The target was a LytTR family transcriptional regulator from Emticicia.

Target sequence: MNEEKIAIGARMSVDPENIVLLKANQNYTQLYLDNGRMLIVATTLKVLEQRFLTTNSFYRLDRAHMVNLSYMKNYEVNVGKVIMKNHQEISISRRRRNGFDSFLNEHYNPFNKN

Starting minibinder: DEENKEEREILEFILEILEERQQIIQEIYQSLRESGKASKAFIKFIKTLLISNAEIIFGIEEFIKALQ

The two are predicted to dock like this:
Amino acid sequence: MNEEKIAIGARMSVDPENIVLLKANQNYTQLYLDNGRMLIVATTLKVLEQRFLTTNSFYRLDRAHMVNLSYMKNYEVNVGKVIMKNHQEISISRRRRNGFDSFLNEHYNPFNKN
Amino acid sequence: DEENKEEREILEFILEILEERQQIIQEIYQSLRESGKASKAFIKFIKTLLISNAEIIFGIEEFIKALQ
Repeated sequence: MNEEKIAIGARMSVDPENIVLLKANQNYTQLYLDNGRMLIVATTLKVLEQRFLTTNSFYRLDRAHMVNLSYMKNYEVNVGKVIMKNHQEISISRRRRNGFDSFLNEHYNPFNKN
Repeated sequence: DEENKEEREILEFILEILEERQQIIQEIYQSLRESGKASKAFIKFIKTLLISNAEIIFGIEEFIKALQ
């Protein structure tokens, strides 16, 4: 099917498949792309999350981080550390780990299928 | 409403200019990072401009929401 680009602000649109992760600040959002580019837009992470709902690989880790699980390199469960393929590391609070673990088990764990 | 229409139109015009400026600074920032010709301090300064411009856009968008 057709490649789909989503508007992110600043007259820019991106293919969600090219996004590694997003980081929110108070008044702007950083998008890290798989080609090493980093984009800065005024659009909030909350708004971008809604725009990316049709792309099933995104997960909102906390108020400041949304990751593309297609670019997750490793997840160290015991310490709650997500390591992305661009080498960025995001710590997940203990409160949020259970939700993330459940999401991964339901969508990737072969043992949950049976 | 009619009283807020002119204010909204003025702010939307300013947003058009700032959105274009954001895109331009974004491309300059990326080009400098890729070329290796500029100092780290200069690249950081350009990043500060990029962040500041985005923060202005954010502030204007918040004001427009308040106008309804």

All structures and binding outcomes here were computed, and none was measured in an assay.

The first step, E16D, was a predicted wash against the starting design, which remained the reference (the best design so far). On the binder's first helix, Asp16 kept Glu16's salt bridge and backbone hydrogen bond with target Arg11, so the shorter acid apparently reached well enough.

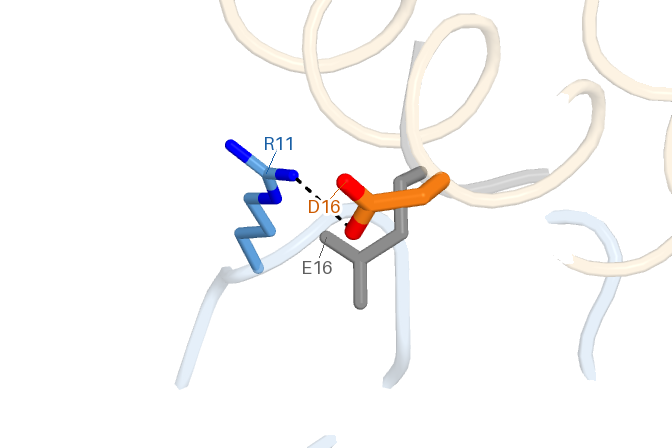
E16D beside target Arg11, with the old side chain gray, the new one orange and target residues blue. In every panel, a dashed line is a polar contact in that particular model; the discussion ignores those that don't recur across predictions.

The model suggested that F58Y did not affect recognition of the target, and it was not kept. On the binder's second helix, either ring rested against target Asn27, and the added hydroxyl found no hydrogen bond partner on the target.

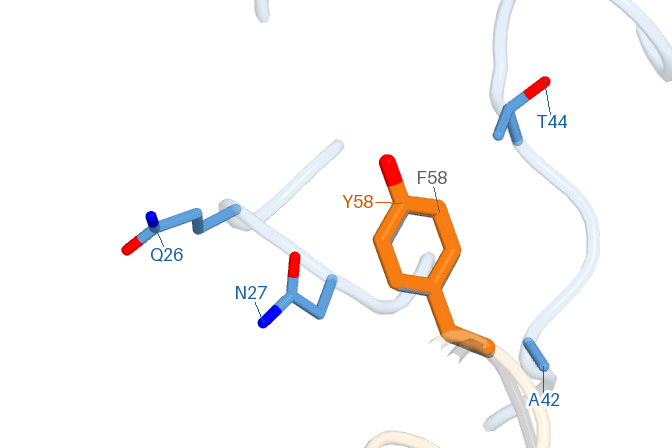
F58Y with target Gln26, Asn27, Ala42 and Thr44.

The binder with K47R matched the reference in predicted binding, so Lys47 stayed. That second-helix lysine lay against target Met38 and Ile40, whereas arginine only grazed them, suggesting that this contact contributed little.

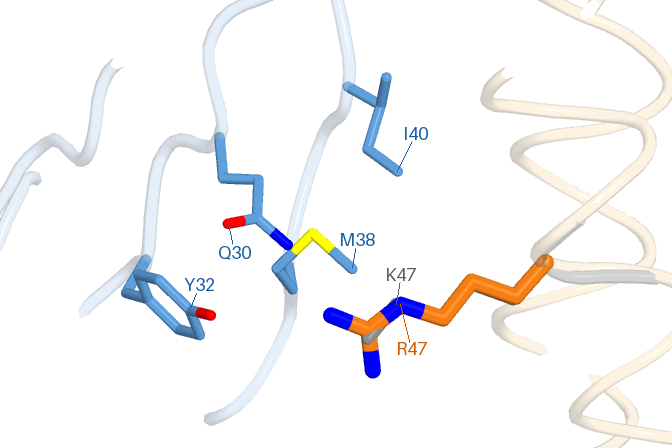
K47R with target Gln30, Tyr32, Met38 and Ile40.

E55K yielded a binder expected to grip just as firmly as the reference, and was set aside. Both side chains leaned on target Asn27 and Tyr28 from the second helix. Those neighbors are uncharged, which may explain why reversing the charge mattered so little.

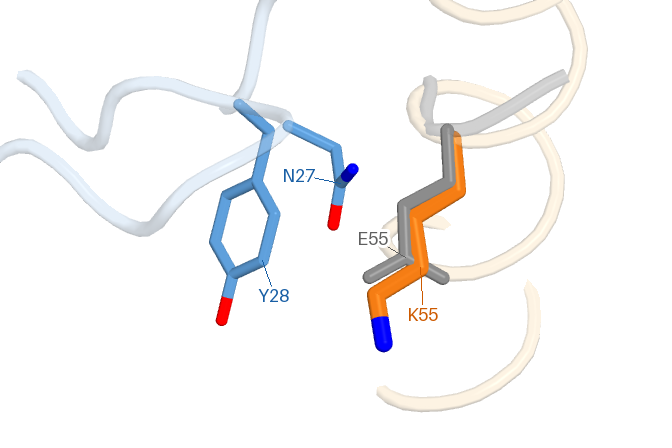
E55K with target Asn27 and Tyr28.

Q22N/Q26W/R33M came out as likely far looser than the reference and was dropped. The model could not place this binder reliably. In the reference, binder Gln22 touched target Ala10 and hydrogen bonded to the Ile40 backbone, while binder Gln26 touched Met12 and Leu39 and bonded to the backbone of Met38 and Ile40. Binder Arg33 only skimmed the target. Shortening one amide and replacing the other with a bulky ring plausibly spoiled the fit along this strand, though no single change could be blamed.

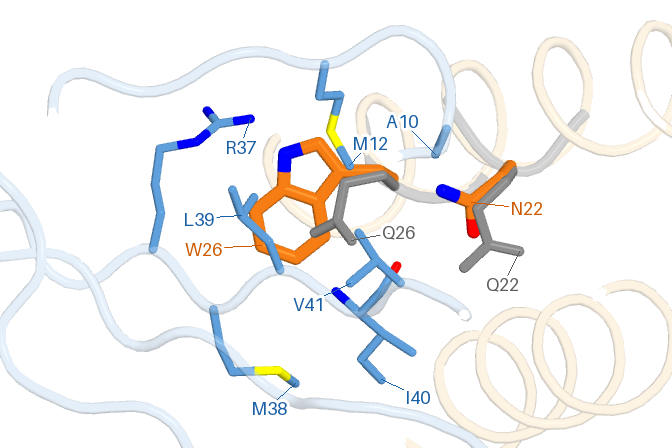
Q26W and Q22N laid onto the earlier design's pose, near target Ala10, Met12 and Arg37 through Val41.

L50F probably left the binder holding on far less tightly, according to the model, and was discarded. Leu50, on the second helix, had sat against target Ile40, and with phenylalanine no dependable arrangement emerged. Both are hydrophobic, so the larger, rigid ring was presumably the wrong shape for the space.

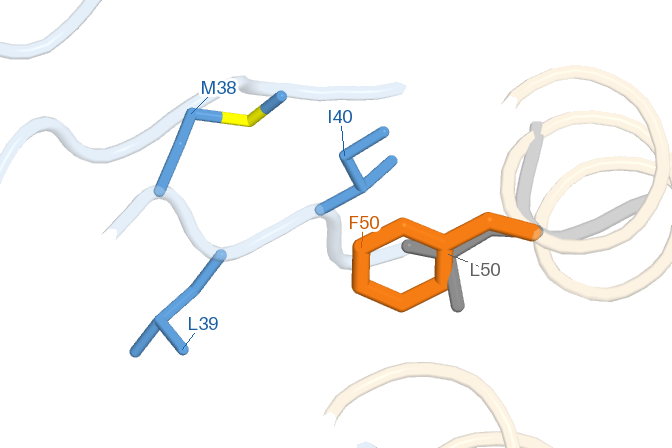
L50F with target Met38, Leu39 and Ile40.

For E27Q, the computed outcome against the reference was a wash. Neither Glu27 nor its neutral replacement made lasting contact with the target from the first helix, and the change was not kept.

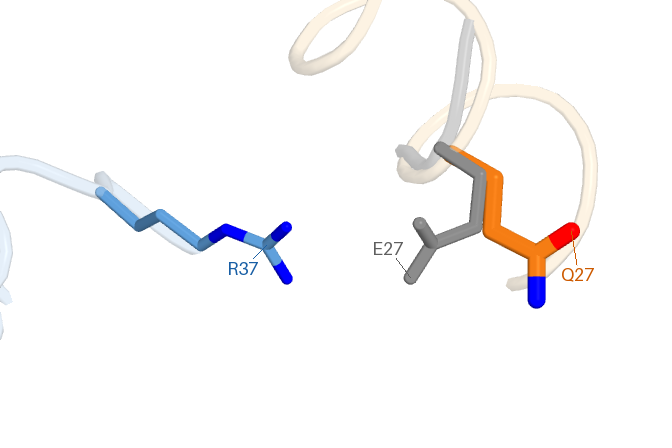
E27Q near target Arg37.

The model suggested that E27L also left recognition unchanged. Leucine found nothing to settle against either, so this binder position seemed indifferent to polarity at this stage. Glu27 stayed.

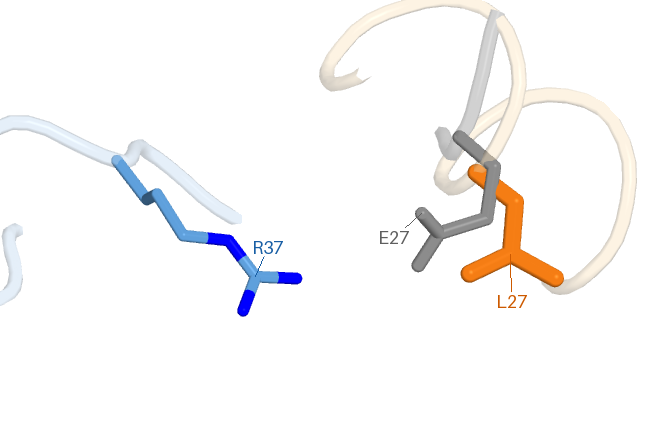
E27L near target Arg37.

The binder with E19D/Q30M/R33H was predicted to match the reference and was not adopted. Along the first helix, Asp19 touched target Ala10 but lacked Glu19's hydrogen bond to its backbone. Met30 kept Gln30's contact with target Arg37 and added Leu39, while His33 lost Arg33's faint contact with the target. The changes may have offset one another, or each may have mattered little.

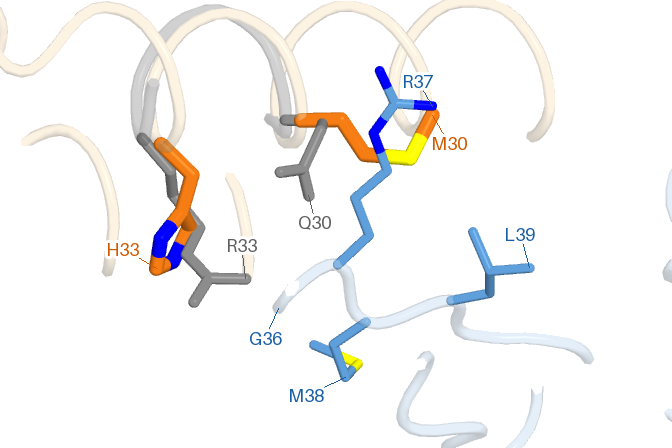
Q30M and R33H with target Gly36, Arg37, Met38 and Leu39.

A54E yielded a binder predicted to grip far less firmly than the reference, and was rejected. Ala54, on the second helix, had only brushed the target around Asn27, Tyr28 and Ile40 through Ala42. Glutamate pressed against target Gly9, Ala10, Val41 and Ala42 and hydrogen bonded to Ala42 and Thr43, but the whole binder shifted. Despite new contacts with target Arg11, the hydrogen bonds from binder Glu16, Gln22 and Gln26 to the backbone of Arg11, Ile40 and Met38, respectively, were lost. Alanine's small size had probably allowed the helices to seat properly.

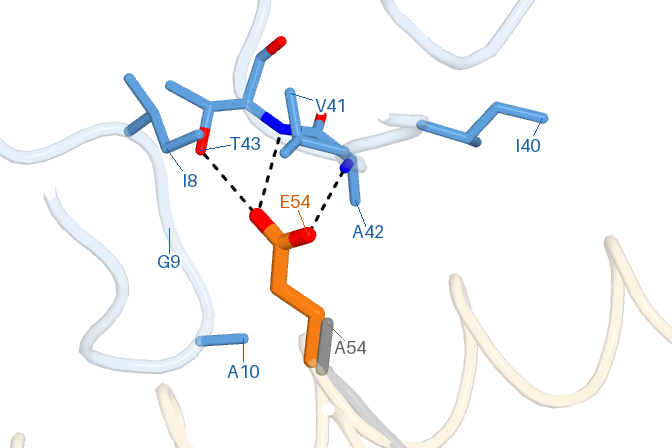
A54E, with the old binder laid onto the new pose, near target Ile8 through Ala10 and Ile40 through Thr43.

E16Y came out as likely tighter in the prediction and became the reference. Tyr16 lay against target Arg11 in place of Glu16's salt bridge and backbone hydrogen bond. Binder Glu19 picked up a salt bridge to that arginine, and binder Gln23 bonded to the Ala10 backbone and touched Met12. Meanwhile, binder Gln26 lost touch with target Met12, and Glu55 with Asn27. Aromatic rings pair well with arginine, so the gain may have come from covering Arg11 while a neighbor balanced its charge.

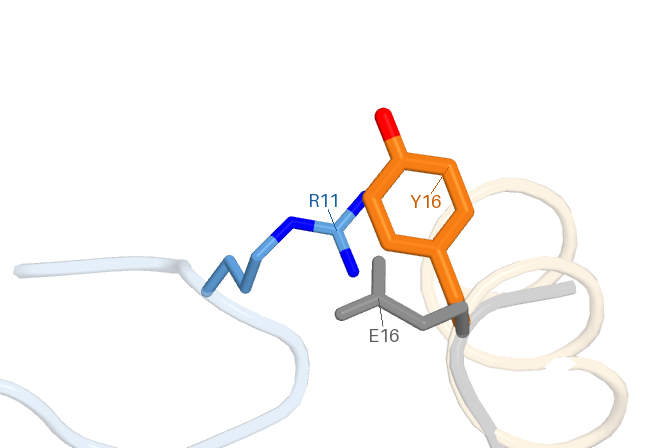
E16Y beside target Arg11.

Q26N probably left the binder attached less tightly than the new reference, by the model's estimate, and was not kept. Asn26 retained the Ile40 backbone bond and Leu39 contact and touched Met12, but lost glutamine's bond to the target's Met38 backbone. Binder Glu19 traded its Arg11 salt bridge for a bond to the Ala10 backbone, which Gln23 gave up, and binder Glu27 lost a salt bridge it had formed with target Arg37. The shorter amide seemed unable to span both backbone sites.

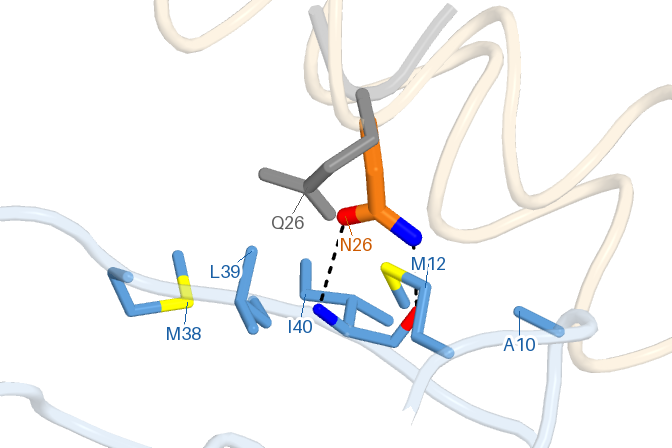
Q26N with target Ala10, Met12, Met38, Leu39 and Ile40.

The predicted outcome for Q26F, relative to the reference, was a large loss, and binder Gln26 stayed. No trustworthy complex emerged. Phenylalanine adds bulk and cannot make glutamine's side-chain hydrogen bonds to target Met38 and Ile40, which would also fit the earlier result with tryptophan among the changes.

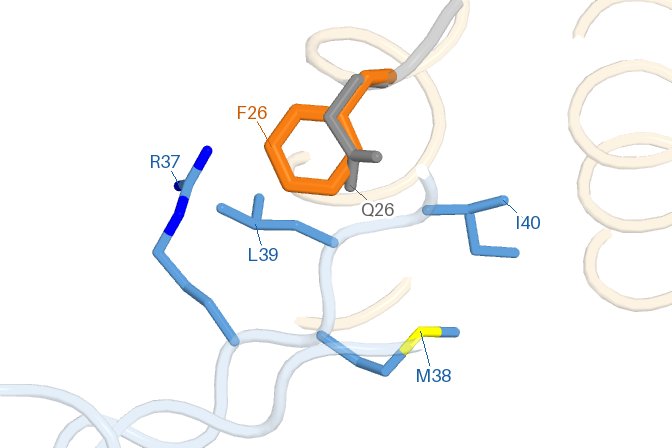
Q26F laid onto the earlier design's pose, near target Arg37, Met38, Leu39 and Ile40.

The model suggested that Q30N enhanced recognition of the target, and it joined E16Y in the reference. Binder Asn30 kept glutamine's contact with target Arg37 and added a hydrogen bond to the Met38 backbone, while binder Arg33 gained one to the Gly36 backbone. Here the shorter amide appeared to suit the distance, extending the first helix's hold along the strand.

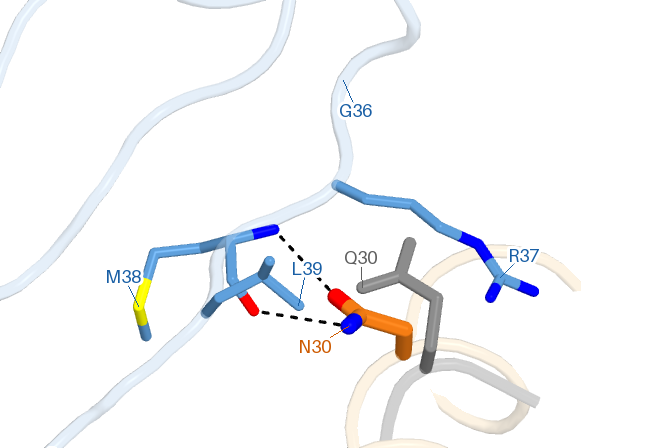
Q30N with target Gly36, Arg37, Met38 and Leu39.

The binder with E27Y/Y29E/F58K was predicted to underperform the reference by a wide margin and was dropped. Tyr27 lost Glu27's salt bridge to target Arg37, and Glu29 lost Tyr29's contact with the hydrophobic target Met38. Lys58 stayed against target Asn27 and added a hydrogen bond to it, and binder Ala54 and Glu55 gained contacts too. The first-helix losses offered a plausible explanation, but their effects were not separated. The harmless earlier swaps of Glu27 did not clear it, since they predated its salt bridge.

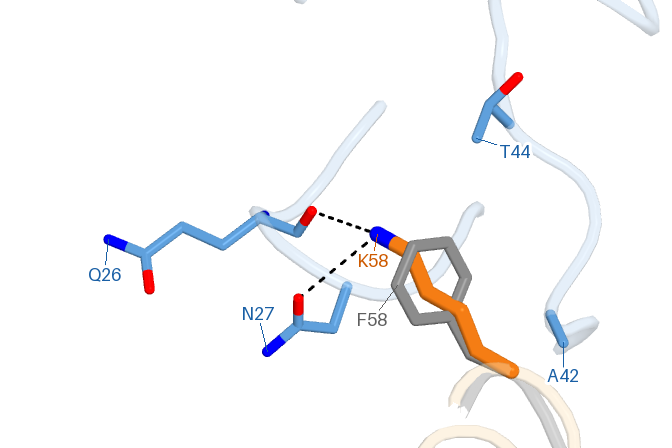
F58K with target Gln26, Asn27, Ala42 and Thr44.

Q26N/K47L/E61K yielded a binder predicted to grip more firmly than the reference, and all three changes were kept. Asn26 again touched target Met12 and Leu39 and bonded to the backbone of Ile40 but not Met38. Leu47 only grazed target Met38 and Ile40, where lysine had rested on Ile40, and Lys61 lost Glu61's marginal contact with target Ala42. The rearrangement of binder Glu19 and Gln23 recurred, and Glu55 regained target Asn27.

Q26N alone had been a predicted loss, but binder Asn30 now held the Met38 backbone, perhaps making the longer glutamine dispensable. That could explain why Asn26 was tolerated, but the contacts did not explain the gain, and no single change could take the credit.

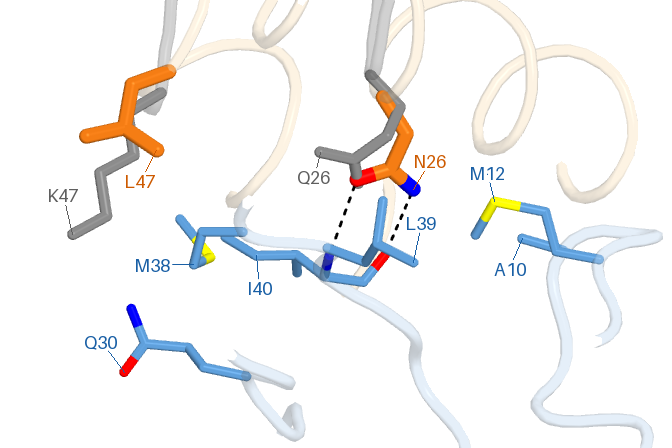
Q26N and K47L with target Ala10, Met12, Gln30, Met38, Leu39 and Ile40.

The best design overall thus carried E16Y/Q26N/Q30N/K47L/E61K. It had a confidently modeled interface and was predicted to bind far better than the start.

Final minibinder: DEENKEEREILEFILYILEERQQIINEIYNSLRESGKASKAFIKFILTLLISNAEIIFGIKEFIKALQ

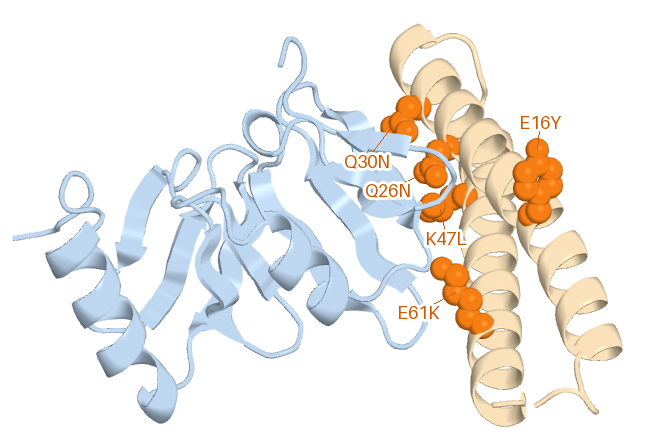
The final complex, with the target pale blue, the binder pale orange and side chains that differ from the start as orange spheres.

Taken together, the predictions favored a first helix that offered hydrogen bonds to the target's backbone from Gly36 to Ile40. Binder Gln22 and Asn26 bonded to Ile40, Asn30 to Met38 and Arg33 to Gly36. Amide length seemed to depend on the neighbors, with glutamine preferred at binder position 26 before Asn30 was present. Target Arg11 suited an aromatic partner, binder Tyr16, with Glu19 and Gln23 alongside, while target Arg37 paired with the acids Glu27 and Glu34.

The hydrophobic contacts came from binder Tyr29 on target Met38, Leu50 and Ile51 on Ile40, and Ile57 on Ala42. Binder positions 47, 55 and 58 tolerated the single swaps tried. The predictions argued against a ring at binder position 26 or 50, glutamate in place of the small Ala54, and the combined replacement of Glu27, Tyr29 and Phe58. They favored side chains that fit the space and kept the target's strand backbone engaged, even over larger ones that made new contacts.